Designing a minibinder against CheW

The target is CheW from Bacillaceae, a chemotaxis protein that couples chemoreceptors to the kinase CheA. The site spans several strands, an adjoining loop and the end of a short helix, with hydrophobic side chains lying among polar and charged ones.

Target sequence: MPKVVVFHAGKEEYALPIENVLSIEKVEEIRPIPHLPQFVMGIIKVREEMIPVLDLGNILYGTSAATETGMFLLVVQTKTLQIGLVVKEAKEILEVSDESITNVGLLAYSKTNYFSGIINLEDKMITQIDADVLVESLESIKEIKDYVNEQKAHQN

The starting 66-residue minibinder: SFSKMFQIVAHVIRPPMAVLKKDDPLDPDERREVTESVNQLIARFSSQLTEEEIRALKELHEKLLN

The two are predicted to dock like this:
Amino acid sequence: MPKVVVFHAGKEEYALPIENVLSIEKVEEIRPIPHLPQFVMGIIKVREEMIPVLDLGNILYGTSAATETGMFLLVVQTKTLQIGLVVKEAKEILEVSDESITNVGLLAYSKTNYFSGIINLEDKMITQIDADVLVESLESIKEIKDYVNEQKAHQN
Amino acid sequence: SFSKMFQIVAHVIRPPMAVLKKDDPLDPDERREVTESVNQLIARFSSQLTEEEIRALKELHEKLLN
């Protein structure tokens, strides 16, 4: 049975496949990077990787994590980039049956194509996010990747 | 009352529409494209929905975009 990490953004519950989530950590103070979009909260080093920290609430709803408490950092591996995703309450890991999942072919509109499925439970529904699609859909993703690579070069 | 399939399809529609509402109103071509995508989604599950449920989903989509 697939396992997912469940978290909040805005008033909704979302999930990522557990295989994409490397760790869940507390949010530390991070300084913004001039000239990148507001959803880029900064860059941190996790183990040996420099990763951009992204505010999911800002990406989805235009809100700001800087005005909220109790935020968590999901370290997420995608095909092209390792990121930190700031979310509310990364409170549980669920095993879900395939029959509880309705997936693929939801909306094909590019601004929302990272919503990849619905996990239907008796008392709630959880929206799956495709982390690869999300990252590649971000405004200024090329500039973000370039900045990360520049920071990695300066570590030496 | 409305079926489980209605609830699933409604939940598929709601989060993307909330995201799109973050920005300024969609231009008419984008609004048409999004509406067609929602209509195709509803059609995909239509054998598991009543006519009343289909109508309610289309009304929900219109309400969420406005």

Nothing here is measured experimentally; both structures and binding effects are computational predictions. Each variant is made from the best design so far, the baseline, and compared with it. All mutations are in the binder, which meets CheW through its first two helices.

H11N/V12P/R14L/P16Y likely makes a much poorer binder than the baseline. All four positions lie in helix 1, where H11 hydrogen-bonds to CheW's T127 and V12 rests against its L106 and I118. The variant cannot be placed reliably, so its contacts are unknown, but another proline could distort this helix.

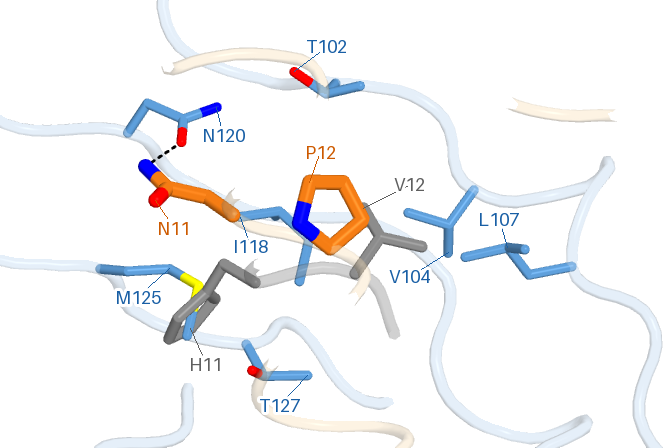
H11N/V12P near CheW's I118, M125 and T127, with old side chains gray, new ones orange and target residues blue. These views use one predicted model apiece and draw its polar contacts as dashes; the text counts only contacts that most of the models share.

Per the model, R14V/D23P/S37L/F45M probably lowers affinity for CheW. The binder's R14 and S37 only graze the target, while D23 forms a salt bridge with CheW's K111 and F45 leans on its T102. No dependable pose emerges; the proline or the lost aromatic ring could each contribute.

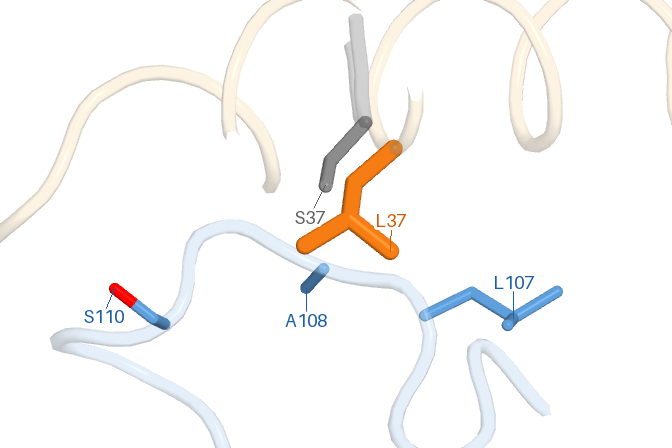
S37L beside CheW's L107, A108 and S110.

For I8D/K22H/V38I, predicted binding suffers badly. The binder's I8 sits against CheW's T102 and N120, and K22 hydrogen-bonds to the target backbone at I59. The new arrangement is uncertain, but aspartate would be costly to bury, and histidine lacks lysine's reach.

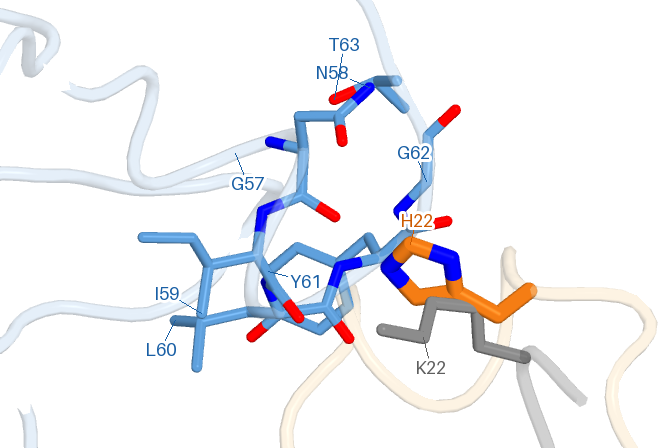
K22H overlaid on the baseline pose, near CheW's I59, Y61 and G62.

With Q7V/I8N/K22I/V34L, the modelled complex seems much more loosely bound. Binder position 8 again turns polar, and isoleucine at 22 cannot donate the side-chain hydrogen bond that lysine gives CheW's I59. Both are plausible costs, though there is no trustworthy structure to check them against.

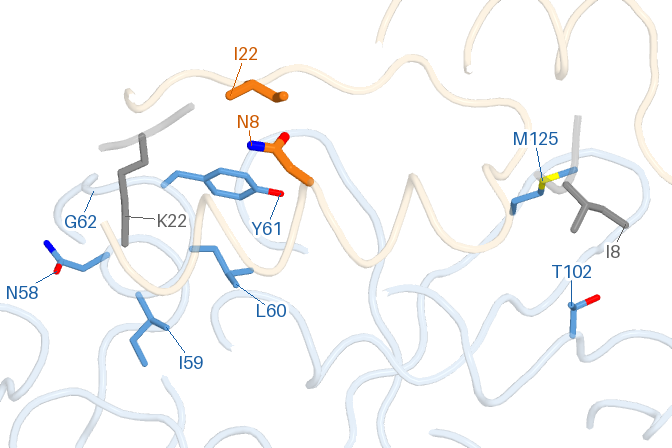
K22I/I8N overlaid on the baseline pose, with CheW's I59, Y61, T102 and M125.

The H11A/P16E/V34M change seems to hurt predicted binding. Alanine removes the ring that lies against CheW's I118 and M125, while glutamate brings a charge to where the binder's P16 meets the target's L107, T112 and F115. That largely nonpolar patch may suit an acid poorly, but the new contacts are unresolved.

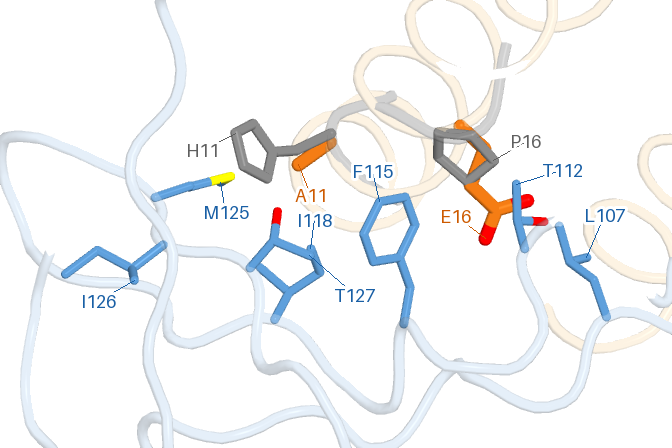
P16E/H11A with CheW's L107, F115, I118 and M125.

K22L/E33W/V34W likely gives a far weaker binder in the prediction. In helix 2, E33 and V34 both touch CheW's Y109, and two tryptophans might crowd that ring. The binder also gives up the amino group of K22. With the placement unclear, these effects cannot be separated.

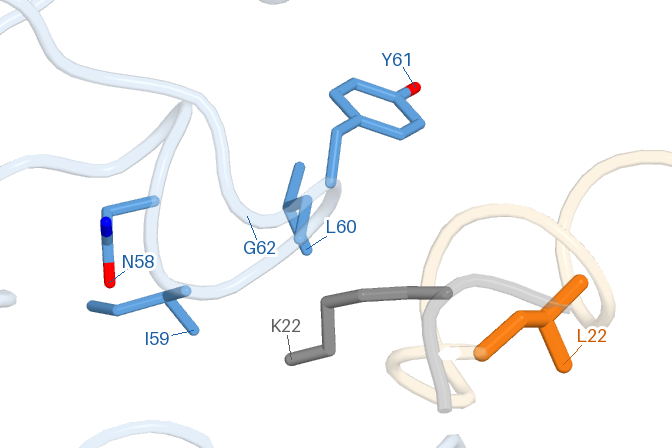
K22L overlaid on the baseline pose, beside CheW's I59, L60 and Y61.

According to the model, L20R/D23E/E30K/R44V probably lowers affinity sharply. The binder's L20 nestles against CheW's Y109, K111 and T112, and E30 hydrogen-bonds to that same tyrosine. Two new positive charges near the target's K111 could be repelled, although no reliable pose supports this inference.

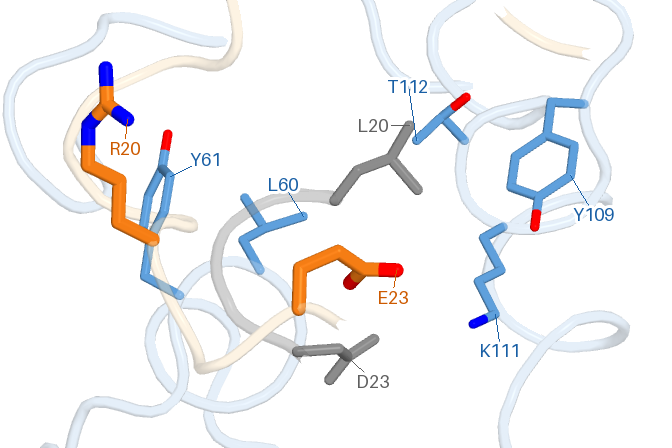
L20R/D23E overlaid on the baseline pose, near CheW's Y109, K111 and T112.

As for Q7E/I8Y/V12Y, computed binding suffers. The binder's I8 and V12 sit a helical turn apart, the first against CheW's T102 and N120, the second against its L106 and I118. Two tyrosines may be too bulky for this stretch, though where they settle is uncertain.

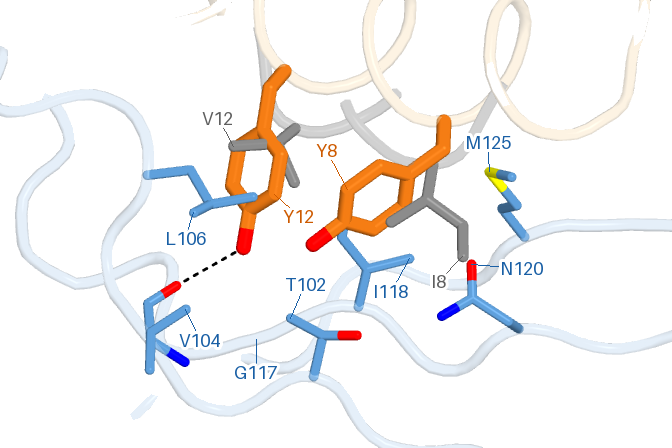
V12Y/I8Y among CheW's T102, L106, I118 and N120.

With H11Y/E30V/S37L/F45S, the predicted complex seems more loosely bound. Valine cannot reproduce the hydrogen bond from the binder's E30 to CheW's Y109, and serine offers the target's T102 much less surface than phenylalanine does. The model finds no convincing placement, so the cause stays open.

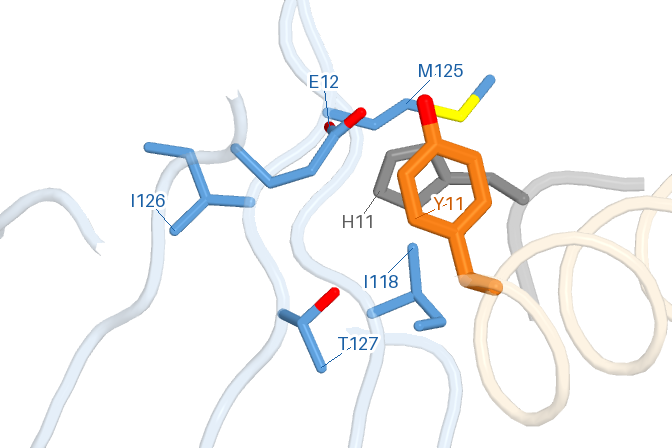
H11Y near CheW's I118, M125 and T127.

The R14L/A18L/L41E/R44L change seems to hurt badly in the model. The binder's R44 hydrogen-bonds to CheW's backbone at V104, but the other three positions hardly reach the target. The old contacts explain little and the new ones are undetermined; a charge replacing L41 might disturb the binder's own packing.

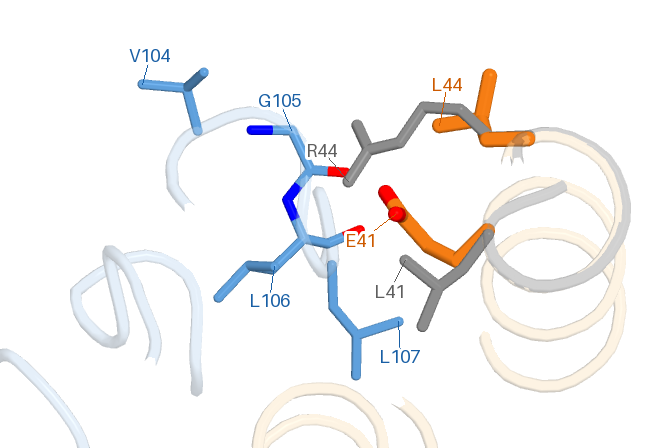
R44L/L41E overlaid on the baseline pose, along CheW's V104 to L107.

I8M/E30F/V34K/R44A is predicted to make a poorer binder than the baseline. Around CheW's Y109, a hydrogen-bonding acid becomes nonpolar and a nonpolar valine becomes charged. That may spoil the fit around the ring, but the variant's pose is too uncertain to tell.

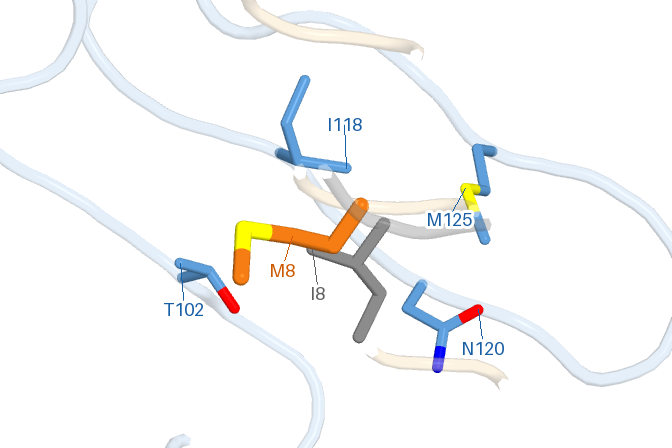
I8M overlaid on the baseline pose, with CheW's T102, I118, N120 and M125.

Per the model, P15L/P16M/D23E probably boosts affinity greatly. Where P15 meets only CheW's F115, L15 also reaches its Y14 and T127. M16 trades proline's contacts for the target's Y109, and E23 gives up the salt bridge to its K111. Elsewhere, the binder's E33 takes over from E30 in hydrogen-bonding to Y109.

Proline lacks the backbone NH that a helix uses for hydrogen bonding, so replacing two plausibly steadies helix 1 while leucine covers more of the target. No mutation is tested alone, and all three carry forward as the new baseline.

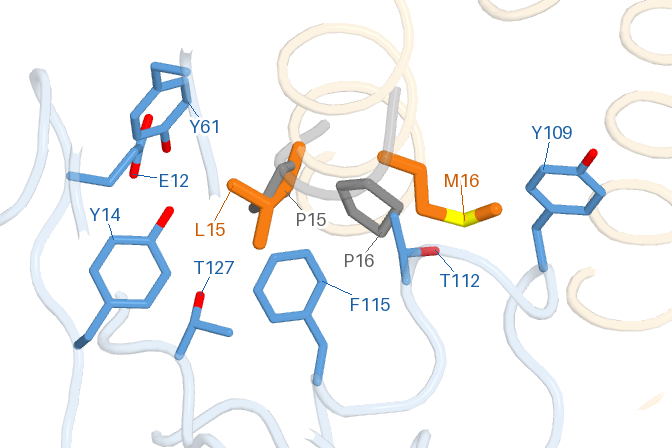
P15L/P16M with CheW's Y14, Y109, F115 and T127.

For L15Y/M16Y/L20I/R44P, predicted binding suffers severely. Tyrosine may not fit where L15 lies among CheW's Y14, F115 and T127, and proline could disrupt the binder's second helix. Both are inferences, since the variant has no well-defined position on the target.

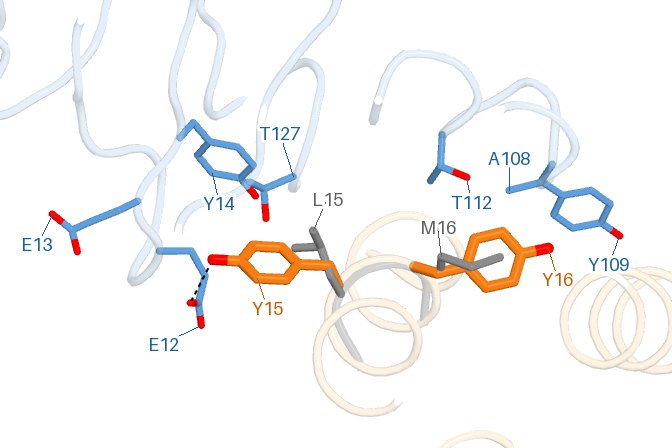
L15Y/M16Y near CheW's Y14, Y109, T112 and T127.

With K4M/L15R/V19Y/E33N, the modelled complex seems far more loosely bound. R15 gains a salt bridge to CheW's E12 and a hydrogen bond to its Y61, but loses leucine's packing on the target's Y14 and T127. Y19 lacks valine's contacts with CheW's L60, Y61 and F115, and N33 drops the hydrogen bond to its Y109. The new polar contacts apparently do not repay these losses.

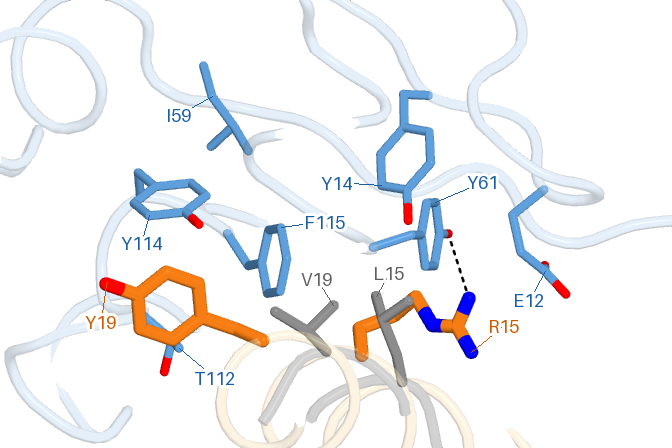
V19Y/L15R among CheW's E12, Y61, T112 and F115.

The K4R/L20F/V34I/H61F change seems to help predicted binding. K4 merely rests on CheW's N120, whereas R4 also hydrogen-bonds to it and to the target backbone at L121, as arginine's several donors allow. F20 keeps the contact with CheW's Y109 but leaves its K111 and T112, and I34 stays on the tyrosine. Binder position 61, in helix 3, has no lasting target contact before or after. Arginine is a tempting explanation, but the gain belongs to the set, and all four join the baseline.

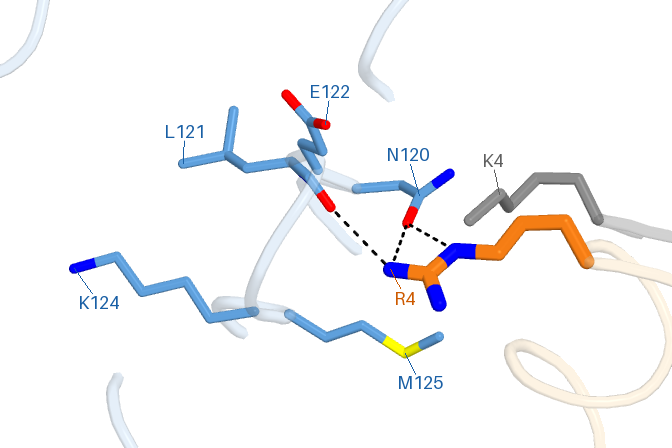
K4R beside CheW's N120, L121 and E122.

Q7T/K22G/E33H likely makes a much poorer binder in the model. Glycine removes the side chain that lies along CheW's I59 to G62 and hydrogen-bonds to the backbone there. H33 still touches the target's Y109 but loses glutamate's hydrogen bonds to S110, and the binder's R4 loses its hydrogen bonds too. A closer contact between T7 and CheW's M125 appears to be little compensation.

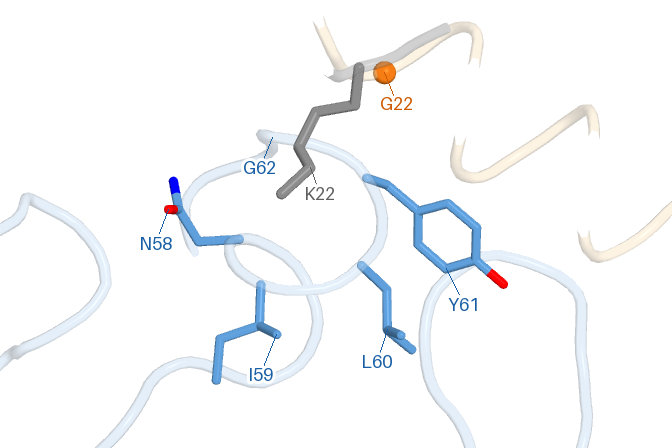
K22G next to CheW's I59, L60, Y61 and G62.

According to the model, E23D/R44Q/T50S probably leaves affinity about the same. D23 restores the salt bridge to CheW's K111, while Q44 loses arginine's hydrogen bond to the target backbone, now at G105. Binder position 50 sits in a loop without steady contact. The effects may cancel or may each be small, and the baseline is kept.

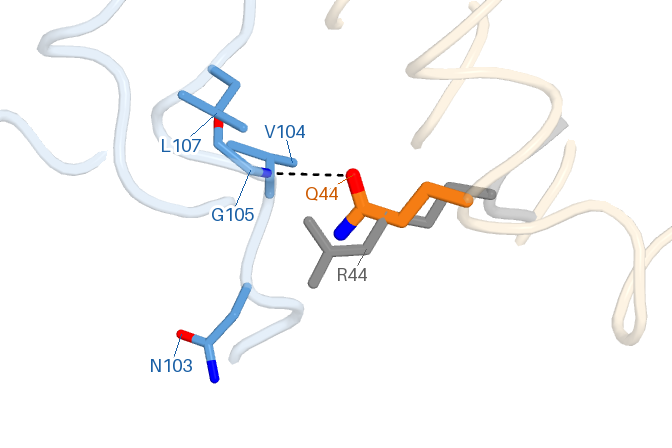
R44Q near CheW's N103, V104 and G105.

In the case of E23G/E30K/E33K/R44N, computed binding suffers. In the baseline, E30 hydrogen-bonds to CheW's Y109 and pairs with its K111, while E33 hydrogen-bonds to its S110. The replacement lysines only brush the tyrosine, and G23 and N44 lose steady contact with the target. Reversing the charge beside a target lysine is a likely contributor.

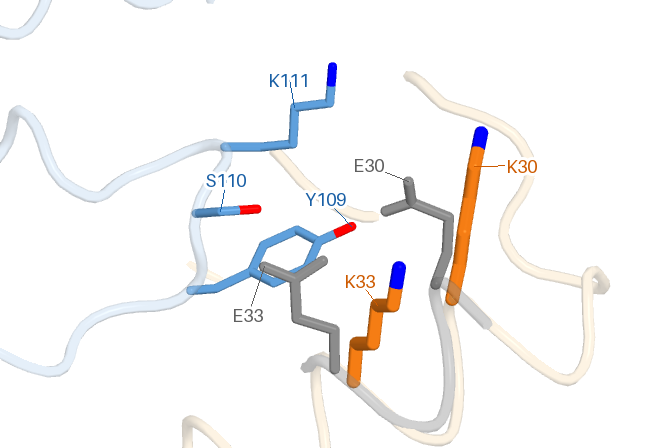
E33K/E30K with CheW's Y109, S110 and K111.

The best design overall carries K4R/P15L/P16M/L20F/D23E/V34I/H61F. It is predicted to bind far better than the start, and its interface is modelled with confidence.

Final sequence: SFSRMFQIVAHVIRLMMAVFKKEDPLDPDERREITESVNQLIARFSSQLTEEEIRALKELFEKLLN

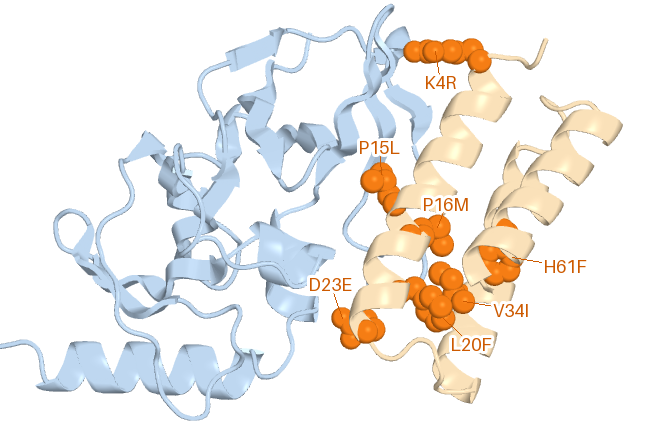
The final complex, with CheW pale blue, the binder pale orange and side chains that differ from the start as orange spheres.

Against this site, the predictions favor a first helix with a largely hydrophobic face. The binder's I8, H11 and V12 cover the region around CheW's I118 and M125, L15 meets its F115 and T127, and M16 and V19 meet its T112. Leucine and methionine at 15 and 16 are favored over the prolines, within the set that introduces them. Long hydrogen-bond donors flank this face: R4 for the target's N120 and L121, and K22 for its I59 backbone. Every variant that replaces K22 fares far worse, though always with other mutations alongside.

For CheW's loop from Y109 to K111, the predictions favor nonpolar F20 and I34 against the tyrosine, with acids at binder positions 30 and 33 supplying polar contacts. Position 23 appears to accept either acid, and the hydrogen bond from R44 may be dispensable. Since mutations come in groups, the things to avoid are tentative: prolines in the contact helices, polar side chains at 8, tyrosines along the hydrophobic face, a charge at 15, and lysines facing the target's K111.